Mutating a nanobody against a resolvase domain

The target is the N-terminal domain of a resolvase from Pseudomonadota: MANQRIGYVRVSSLNQNPERQLDGIKLDKVFTDKASARNTNRPQLQAALNHIRSGDTLIVHSMDRLARNVEDMVKLVREMNDRGVSVNSLRRI

The starting binder is a nanobody, numbered sequentially along its chain: QVQLVETGGGLVQPGGSLRLSCTASGFTGNIDLMTWYRQAPGKQRELVAVIFTRTPDTNYTDSVRGRFTISRDNTKNMVYLQMNSLKPEDTAVYYCNVNSPNSWGQGTQVTVSS

Co-folded model of the target and the binder:
């Protein structure tokens, strides 16, 4: 069974190391989007979703990196779960 | 066999508080998301809040952020919605939902009336 751990990172273009957001986690591949005030697209998230397969885990720093609003985030997580993909975050309270 | 039961609804004045509960039973698989939705008369059902079962994440729609708190019992498939600073626009039937197998309860009526 494929059990890849796929990271997704969304960062501003300044003062951020995308690999550092997921430091300490074994990942097979990482997809990174750069955010700006003018660009709300997530092309690397879409690439991650096209890469990922049933049994894989999508790992993000926090769930809010997946979408701009909670409705889209819930839809995305439901779609992933329907495909047999787990979505985990590293966020601590 | 899968059962979701919402309780805790009622009539309350603006500014008041209510605590909703959802009891989940009969599940044989993983429950990854637990959510609250609401539906006012003549409107579409809308998401209110979400809690993730495997991580400590919660989230809310903008209209309730800062006023509502979703939580769950770590030992059971129970989810709660603490609703503070209630407004007339919060009047709706509130539904609990689980992500997989996408089950719905019967709902509980919340009425906020001056």
């Amino acid at each position: 069974m494929a059990n890849q751990r796929i990271g997704y990172v969304r960062v501003s273009s300044l003062n951020q190391n995308p690999e550092r957001q997921l430091d300490g986690i074994k990942l097979d591949k990482v997809f990174t989007d750069k955010a700006s005030a003018r660009n709300t697209n997530r092309p690397q998230l879409q690439a991650a979703l096209n890469h990922i397969r049933s049994g894989d885990t999508l790992i993000v720093h926090s769930m809010d990196r997946l979408a701009r609003n909670v409705e889209d985030m819930v839809k995305l997580v439901r779609e992933m779960n329907d495909r047999g993909v787990s979505v985990n975050s590293l966020r601590r309270i | 066999q899968v059962q979701l039961v919402e309780t805790g609804g009622g009539l309350v004045q603006p500014g008041g508080s209510l605590r909703l509960s959802c009891t989940a039973s009969g599940f044989t698989g993983n429950i990854d998301l637990m959510t609250w939705y609401r539906q006012a008369p003549g409107k579409q059902r809308e998401l209110v809040a979400v809690i993730f079962t495997r991580t400590p994440d919660t989230n809310y729609t903008d209209s309730v952020r800062g006023r509502f708190t979703i939580s769950r019992d770590n030992t059971k498939n129970m989810v709660y919605l603490q609703m503070n600073s209630l407004k007339p626009e919060d009047t709706a039937v509130y539904y609990c939902n689980v992500n997989s197998p996408n089950s719905w309860g019967q709902g509980t009526q919340v009425t906020v009336s001056s």

All structures and effects described here are model-based predictions, and none has been tested by experiment.

Round 1 makes D57->E in CDR2, where the aspartate rests against target M63 and hydrogen-bonds to S89 on a target strand. With this mutation, the binder's predicted hold tightens, and the design becomes the incumbent. Glutamate keeps both contacts, meets target S62, hydrogen-bonds to the M63 backbone and forms a salt bridge with R91. Its extra methylene probably brings the carboxylate within reach of these partners.

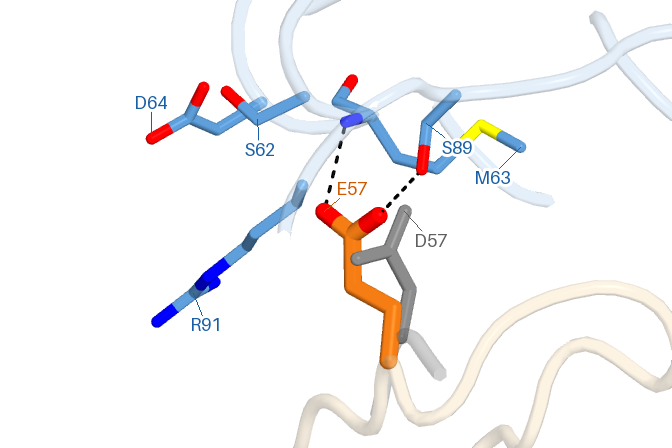
D57->E beside target S62, M63, S89 and R91, with the old side chain gray, the new one orange and target residues blue. Dashes in these pictures mark polar contacts in a single prediction; some don't hold up in repeat predictions, and the text doesn't count them.

Round 2 makes N99->Y in CDR3, where the asparagine only grazes target R78 and N81. When it is applied, binding is expected to persist about unchanged, so the incumbent stays. Tyrosine lies against target N81 and hydrogen-bonds to its backbone, while binder E57 loses its salt bridge. The added contact brings no evident net benefit.

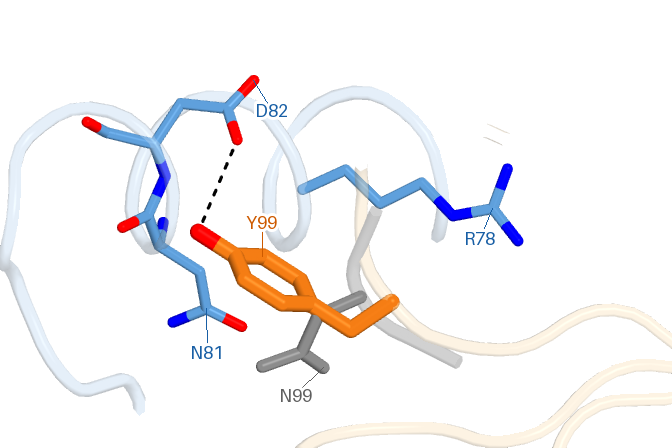
N99->Y near target R78, N81 and D82.

Round 3 removes that same lightly engaged side chain with N99->G. Predicted affinity is roughly maintained, and N99 stays. Glycine just brushes target R78, and contacts elsewhere are both gained and lost. Since a large ring and no side chain fare alike, this side chain seems to matter little.

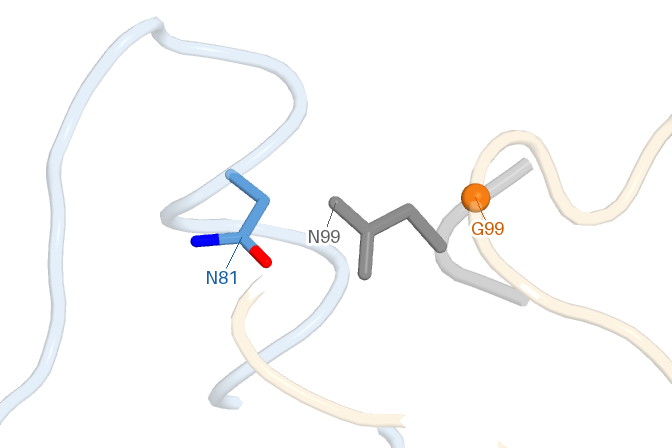
N99->G near target N81.

Round 4 makes E57->K, replacing the glutamate that engages target S62, M63, S89 and R91. In this binder, the mutation is predicted to reduce binding sharply, and it is dropped. Lysine keeps none of those contacts and places a positive charge near target R91. Repulsion and the lost hydrogen bonds are the likely causes.

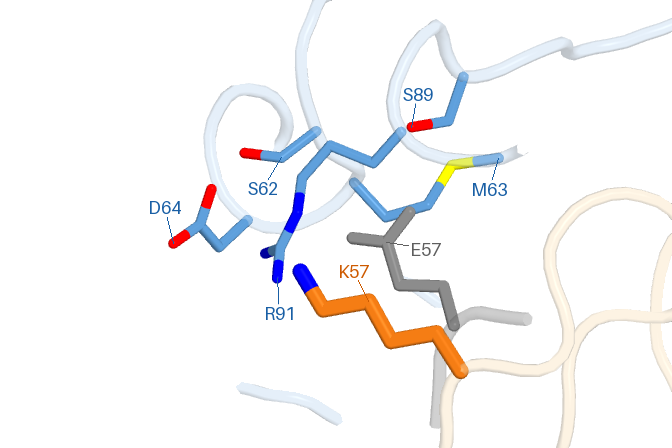
E57->K among target S62, M63, S89 and R91.

Round 5 makes D32->L in CDR1, where the aspartate leans on target N81. The computed affinity exceeds that of the incumbent, so L32 is carried forward. Leucine touches both N81 and V77 on the target helix, and binder L33, V50 and N59 gain contacts with target V74, V70 and M73, respectively. A nonpolar side chain probably suits this hydrophobic face better than a charge. The gain comes even though binder T55 loses a hydrogen bond to target S89 and E57 loses its salt bridge, so that bridge appears dispensable.

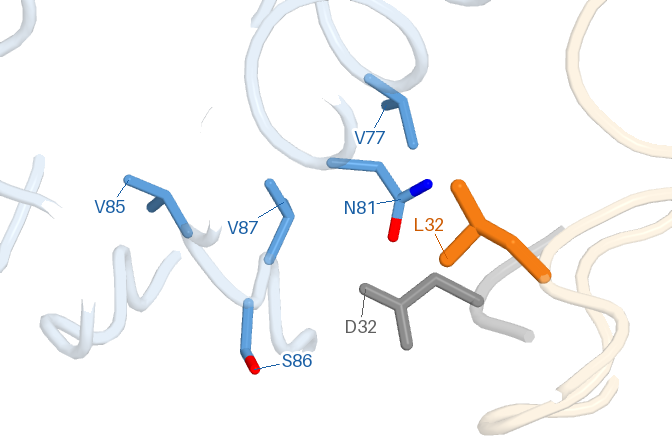
D32->L near target V77, N81 and V87.

Round 6 makes T35->S in CDR1, where threonine has only a glancing contact with target R78. After this mutation, the binder is predicted to bind more loosely, and T35 is kept. Serine touches R78 just as lightly, so the contacts do not explain the loss.

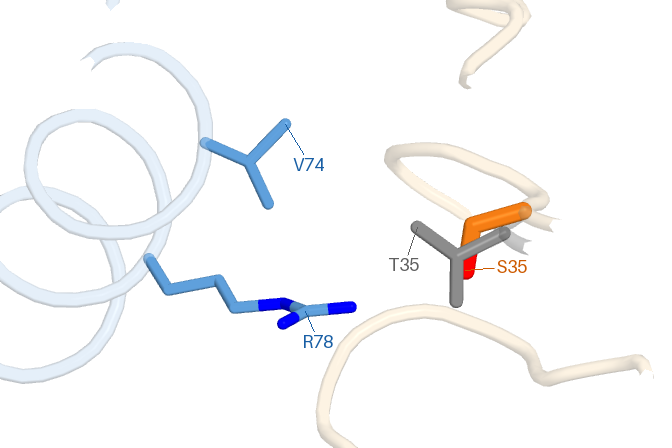
T35->S near target V74 and R78.

Round 7 makes P56->G in CDR2, at a proline with no lasting target contact in the incumbent. With glycine, the modelled hold tightens, and this design takes over. G56 itself only skims target I93, but its neighbors do more: binder T55 meets target R91 and forms a backbone-to-backbone hydrogen bond with I93, which E57 now touches too. Freed from the proline ring, CDR2 can probably settle against the target's terminal loop.

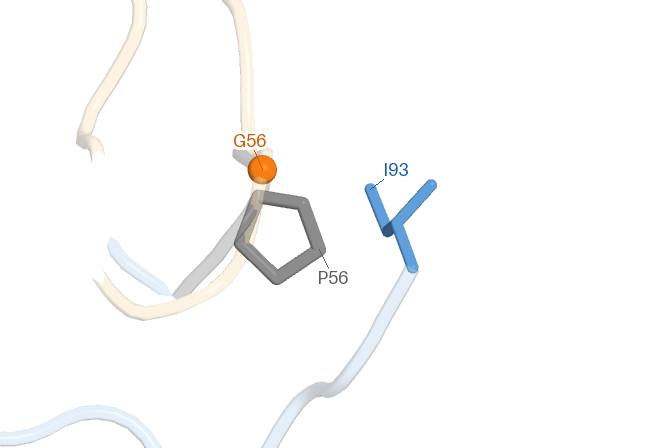
P56->G near target I93.

Round 8 makes T55->D in CDR2, where threonine lies along target R91 and R92 and shares that backbone bond with I93. When it is applied, binding is expected to weaken, so T55 remains. Aspartate gives up these contacts and hydrogen-bonds to target S89 instead. An acid near two arginines looks attractive, but no salt bridge forms, and the lost fit against the loop seems to outweigh the new bond.

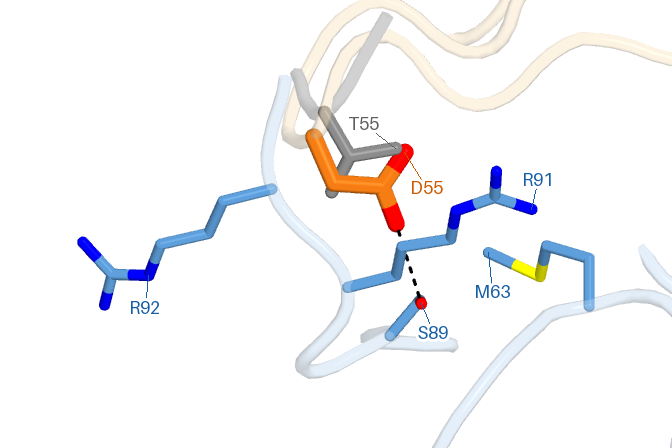
T55->D near target S89, R91 and R92.

Round 9 makes N30->R in CDR1, at a residue with no regular partner on the target. Expected affinity is essentially maintained, and the incumbent stands. Arginine finds no partner either, presumably because the position lies outside the interface.

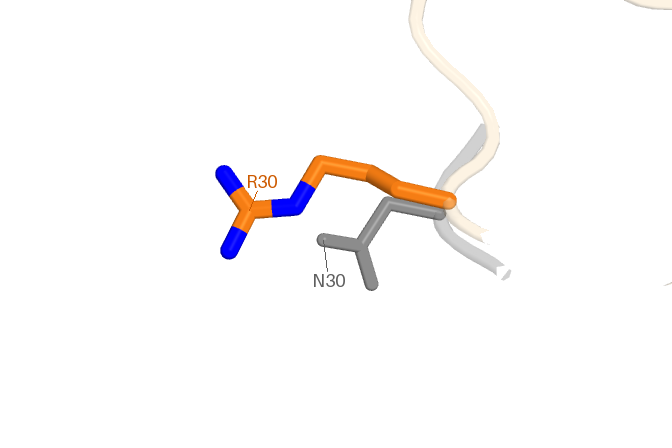
N30->R, with no target residue close enough to be drawn.

Round 10 makes L33->D in CDR1, where leucine covers target V74 and V77. In this binder, the mutation barely alters predicted binding, and L33 is retained. Aspartate trades the valines for a salt bridge with target R78. Binder T35 and N97 gain hydrogen bonds to that arginine, while Y37, S100 and P101 lose their contacts with it. The gains and losses appear to cancel.

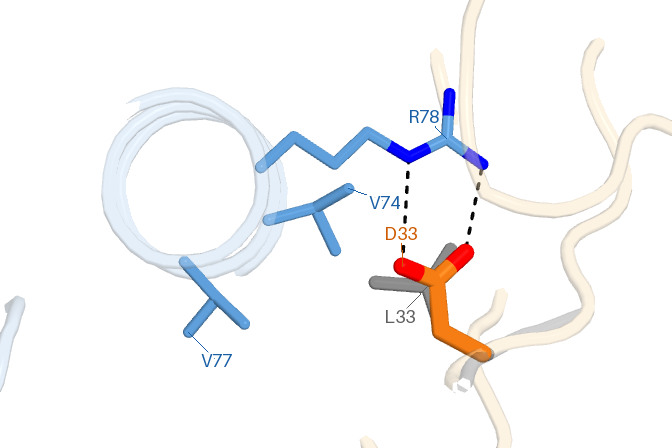
L33->D beside target V74, V77 and R78.

Round 11 makes E57->Y. In the incumbent, this glutamate hydrogen-bonds to target S89 and the M63 backbone and lies against M63, R91 and I93. The predicted affinity with tyrosine trails far behind, and the mutation is discarded. The ring touches target M63, M73, R92 and I93 but makes neither hydrogen bond, and binder T55 loses its backbone bond to I93. Bulk apparently cannot replace well-placed polar contacts.

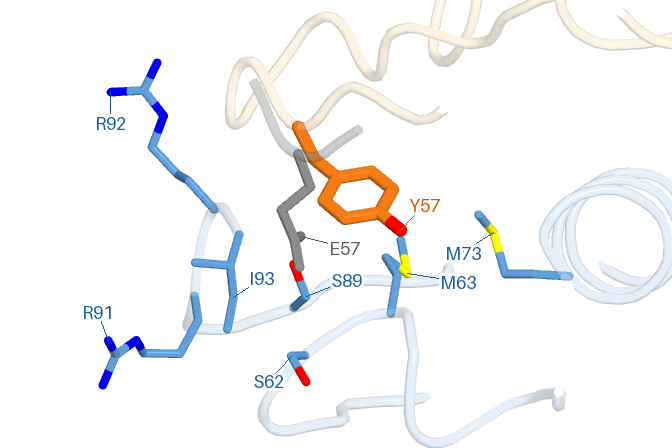
E57->Y among target M63, M73, S89, R91, R92 and I93.

Round 12 makes E57->D, returning that same glutamate to the starting residue. After this mutation, the binder is expected to bind much more loosely, so E57 stays. Aspartate still touches target M63 and bonds to S89, but it misses the M63 backbone, R91 and I93, and the bond from binder T55 to I93 goes too. The charge is identical, so reach is the likely difference, as in round 1.

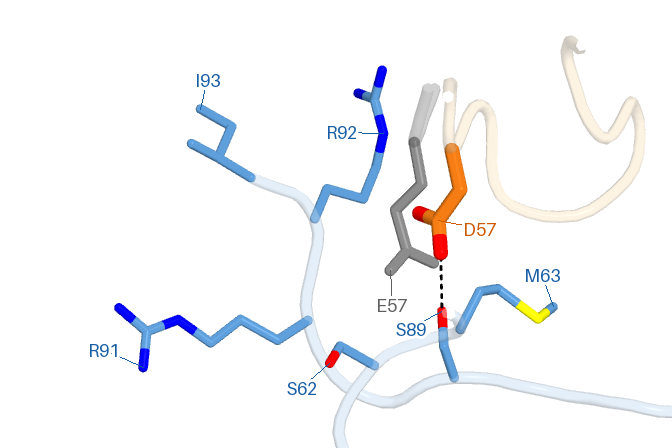
E57->D among target M63, S89, R91 and I93.

Round 13 makes P101->T in CDR3, where proline sits against target R78. With threonine, the computed hold loosens, and P101 is kept. The new side chain scarcely reaches R78. Binder S100 gains a backbone hydrogen bond to that arginine, but framework Y37 and the N99 backbone lose theirs. The rigid proline may help organize the binder around R78.

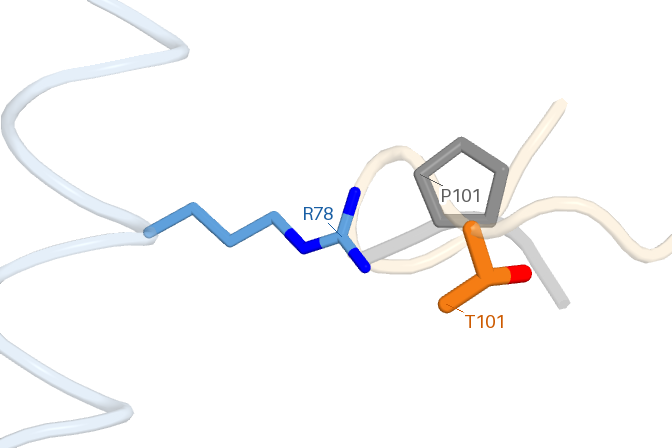
P101->T beside target R78.

Round 14 makes F52->L in CDR2, where the ring nestles among target M63, M73 and V77. When it is applied, binding is predicted to weaken greatly, and the mutation is set aside. The complex cannot be modelled reliably, so there are no new contacts to read. Leucine is also hydrophobic, which suggests that this patch needs the size or flat shape of phenylalanine.

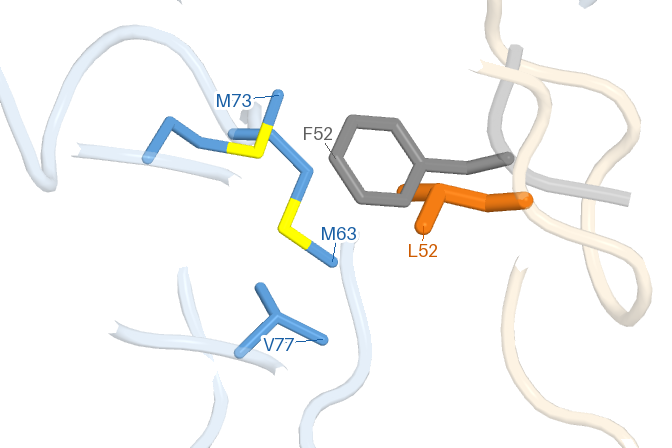
F52->L near target M63, M73 and V77.

Round 15 makes E57->I, at the glutamate bonded to target S89 and the M63 backbone. Predicted affinity is far worse, and E57 is retained. No trustworthy binding arrangement emerges, but isoleucine's side chain cannot form hydrogen bonds. Taken with lysine, tyrosine and aspartate, this suggests that the site needs both glutamate's length and its carboxylate.

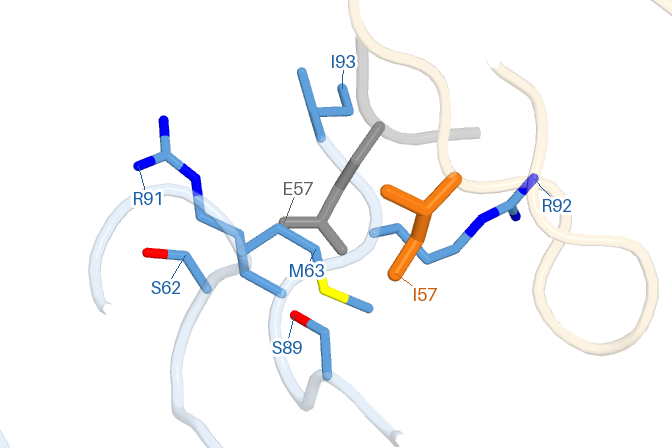
E57->I near target M63, S89, R91 and I93.

Round 16 makes N59->M in CDR2, where asparagine contacts target V70 and M73. In this binder, the mutation is expected to reduce binding severely, so N59 remains. Methionine touches the same two residues, and the only contact lost is between binder S100 and target R78. The contacts do not account for so large a drop.

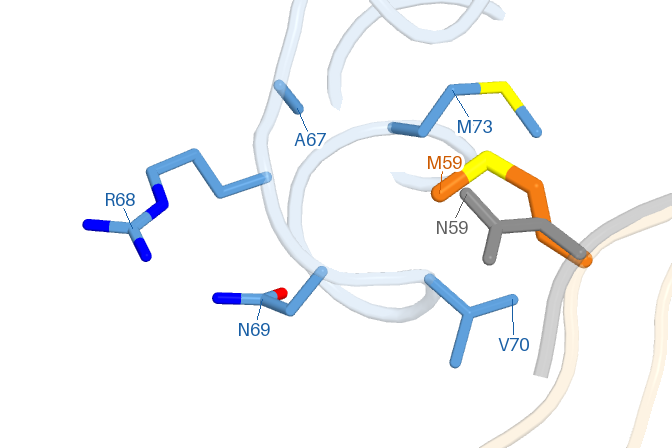
N59->M near target V70 and M73.

Round 17 makes P101->L, again replacing the proline that rests on target R78. The modelled affinity trails that of the incumbent, which stays. Leucine makes no sustained target contact, and binder Y37 again loses its hydrogen bond to R78. Binder T55 and N59 also let go of target R91 and V70, respectively. That polar and nonpolar replacements both fall short points to proline's shape as the useful feature.

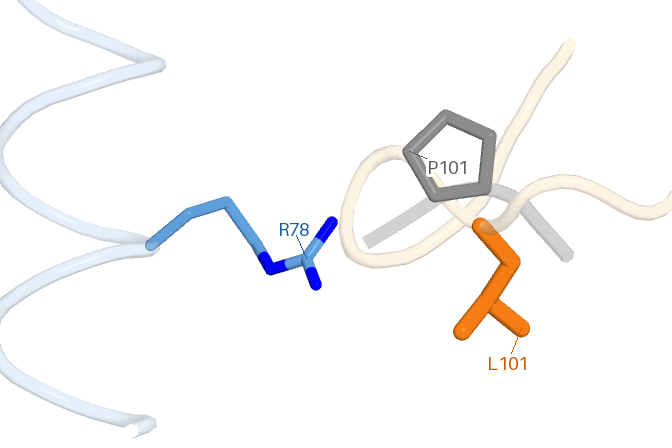
P101->L beside target R78.

The best design is the one from round 7, carrying D32->L, P56->G and D57->E. It is predicted to bind far better than the start, with a confidently modelled interface: QVQLVETGGGLVQPGGSLRLSCTASGFTGNILLMTWYRQAPGKQRELVAVIFTRTGETNYTDSVRGRFTISRDNTKNMVYLQMNSLKPEDTAVYYCNVNSPNSWGQGTQVTVSS

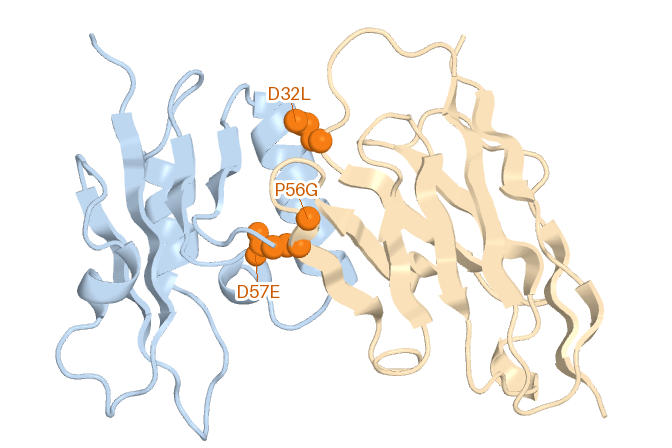
The final complex, with the target pale blue, the binder pale orange and side chains that differ from the start as orange spheres.

For this target, the predictions favor a largely hydrophobic surface laid over its helical face. Binder F52 covers target M63, M73 and V77, while L33, V50 and framework L47 spread across V70, V74 and V77. Leucine is preferred to aspartate at binder position 32, beside target N81. Nonpolar is not always better, however: position 59 favors asparagine over methionine.

At the target's strand and terminal loop, the predictions favor precise polar contacts. Binder E57 reaches S89 and the M63 backbone, G56 probably supplies flexibility, and T55 pairs with the backbone of I93. Around target R78, they favor keeping binder Y37 as a hydrogen-bond partner, the compact P101, and threonine at 35.

The changes to avoid are a shorter, positive, aromatic or aliphatic residue at binder position 57, leucine at 52, aspartate at 55 and proline at 56. Positions 30 and 99 tolerate the substitutions tried with no predicted gain, as does 33 when a salt bridge replaces its hydrophobic contacts.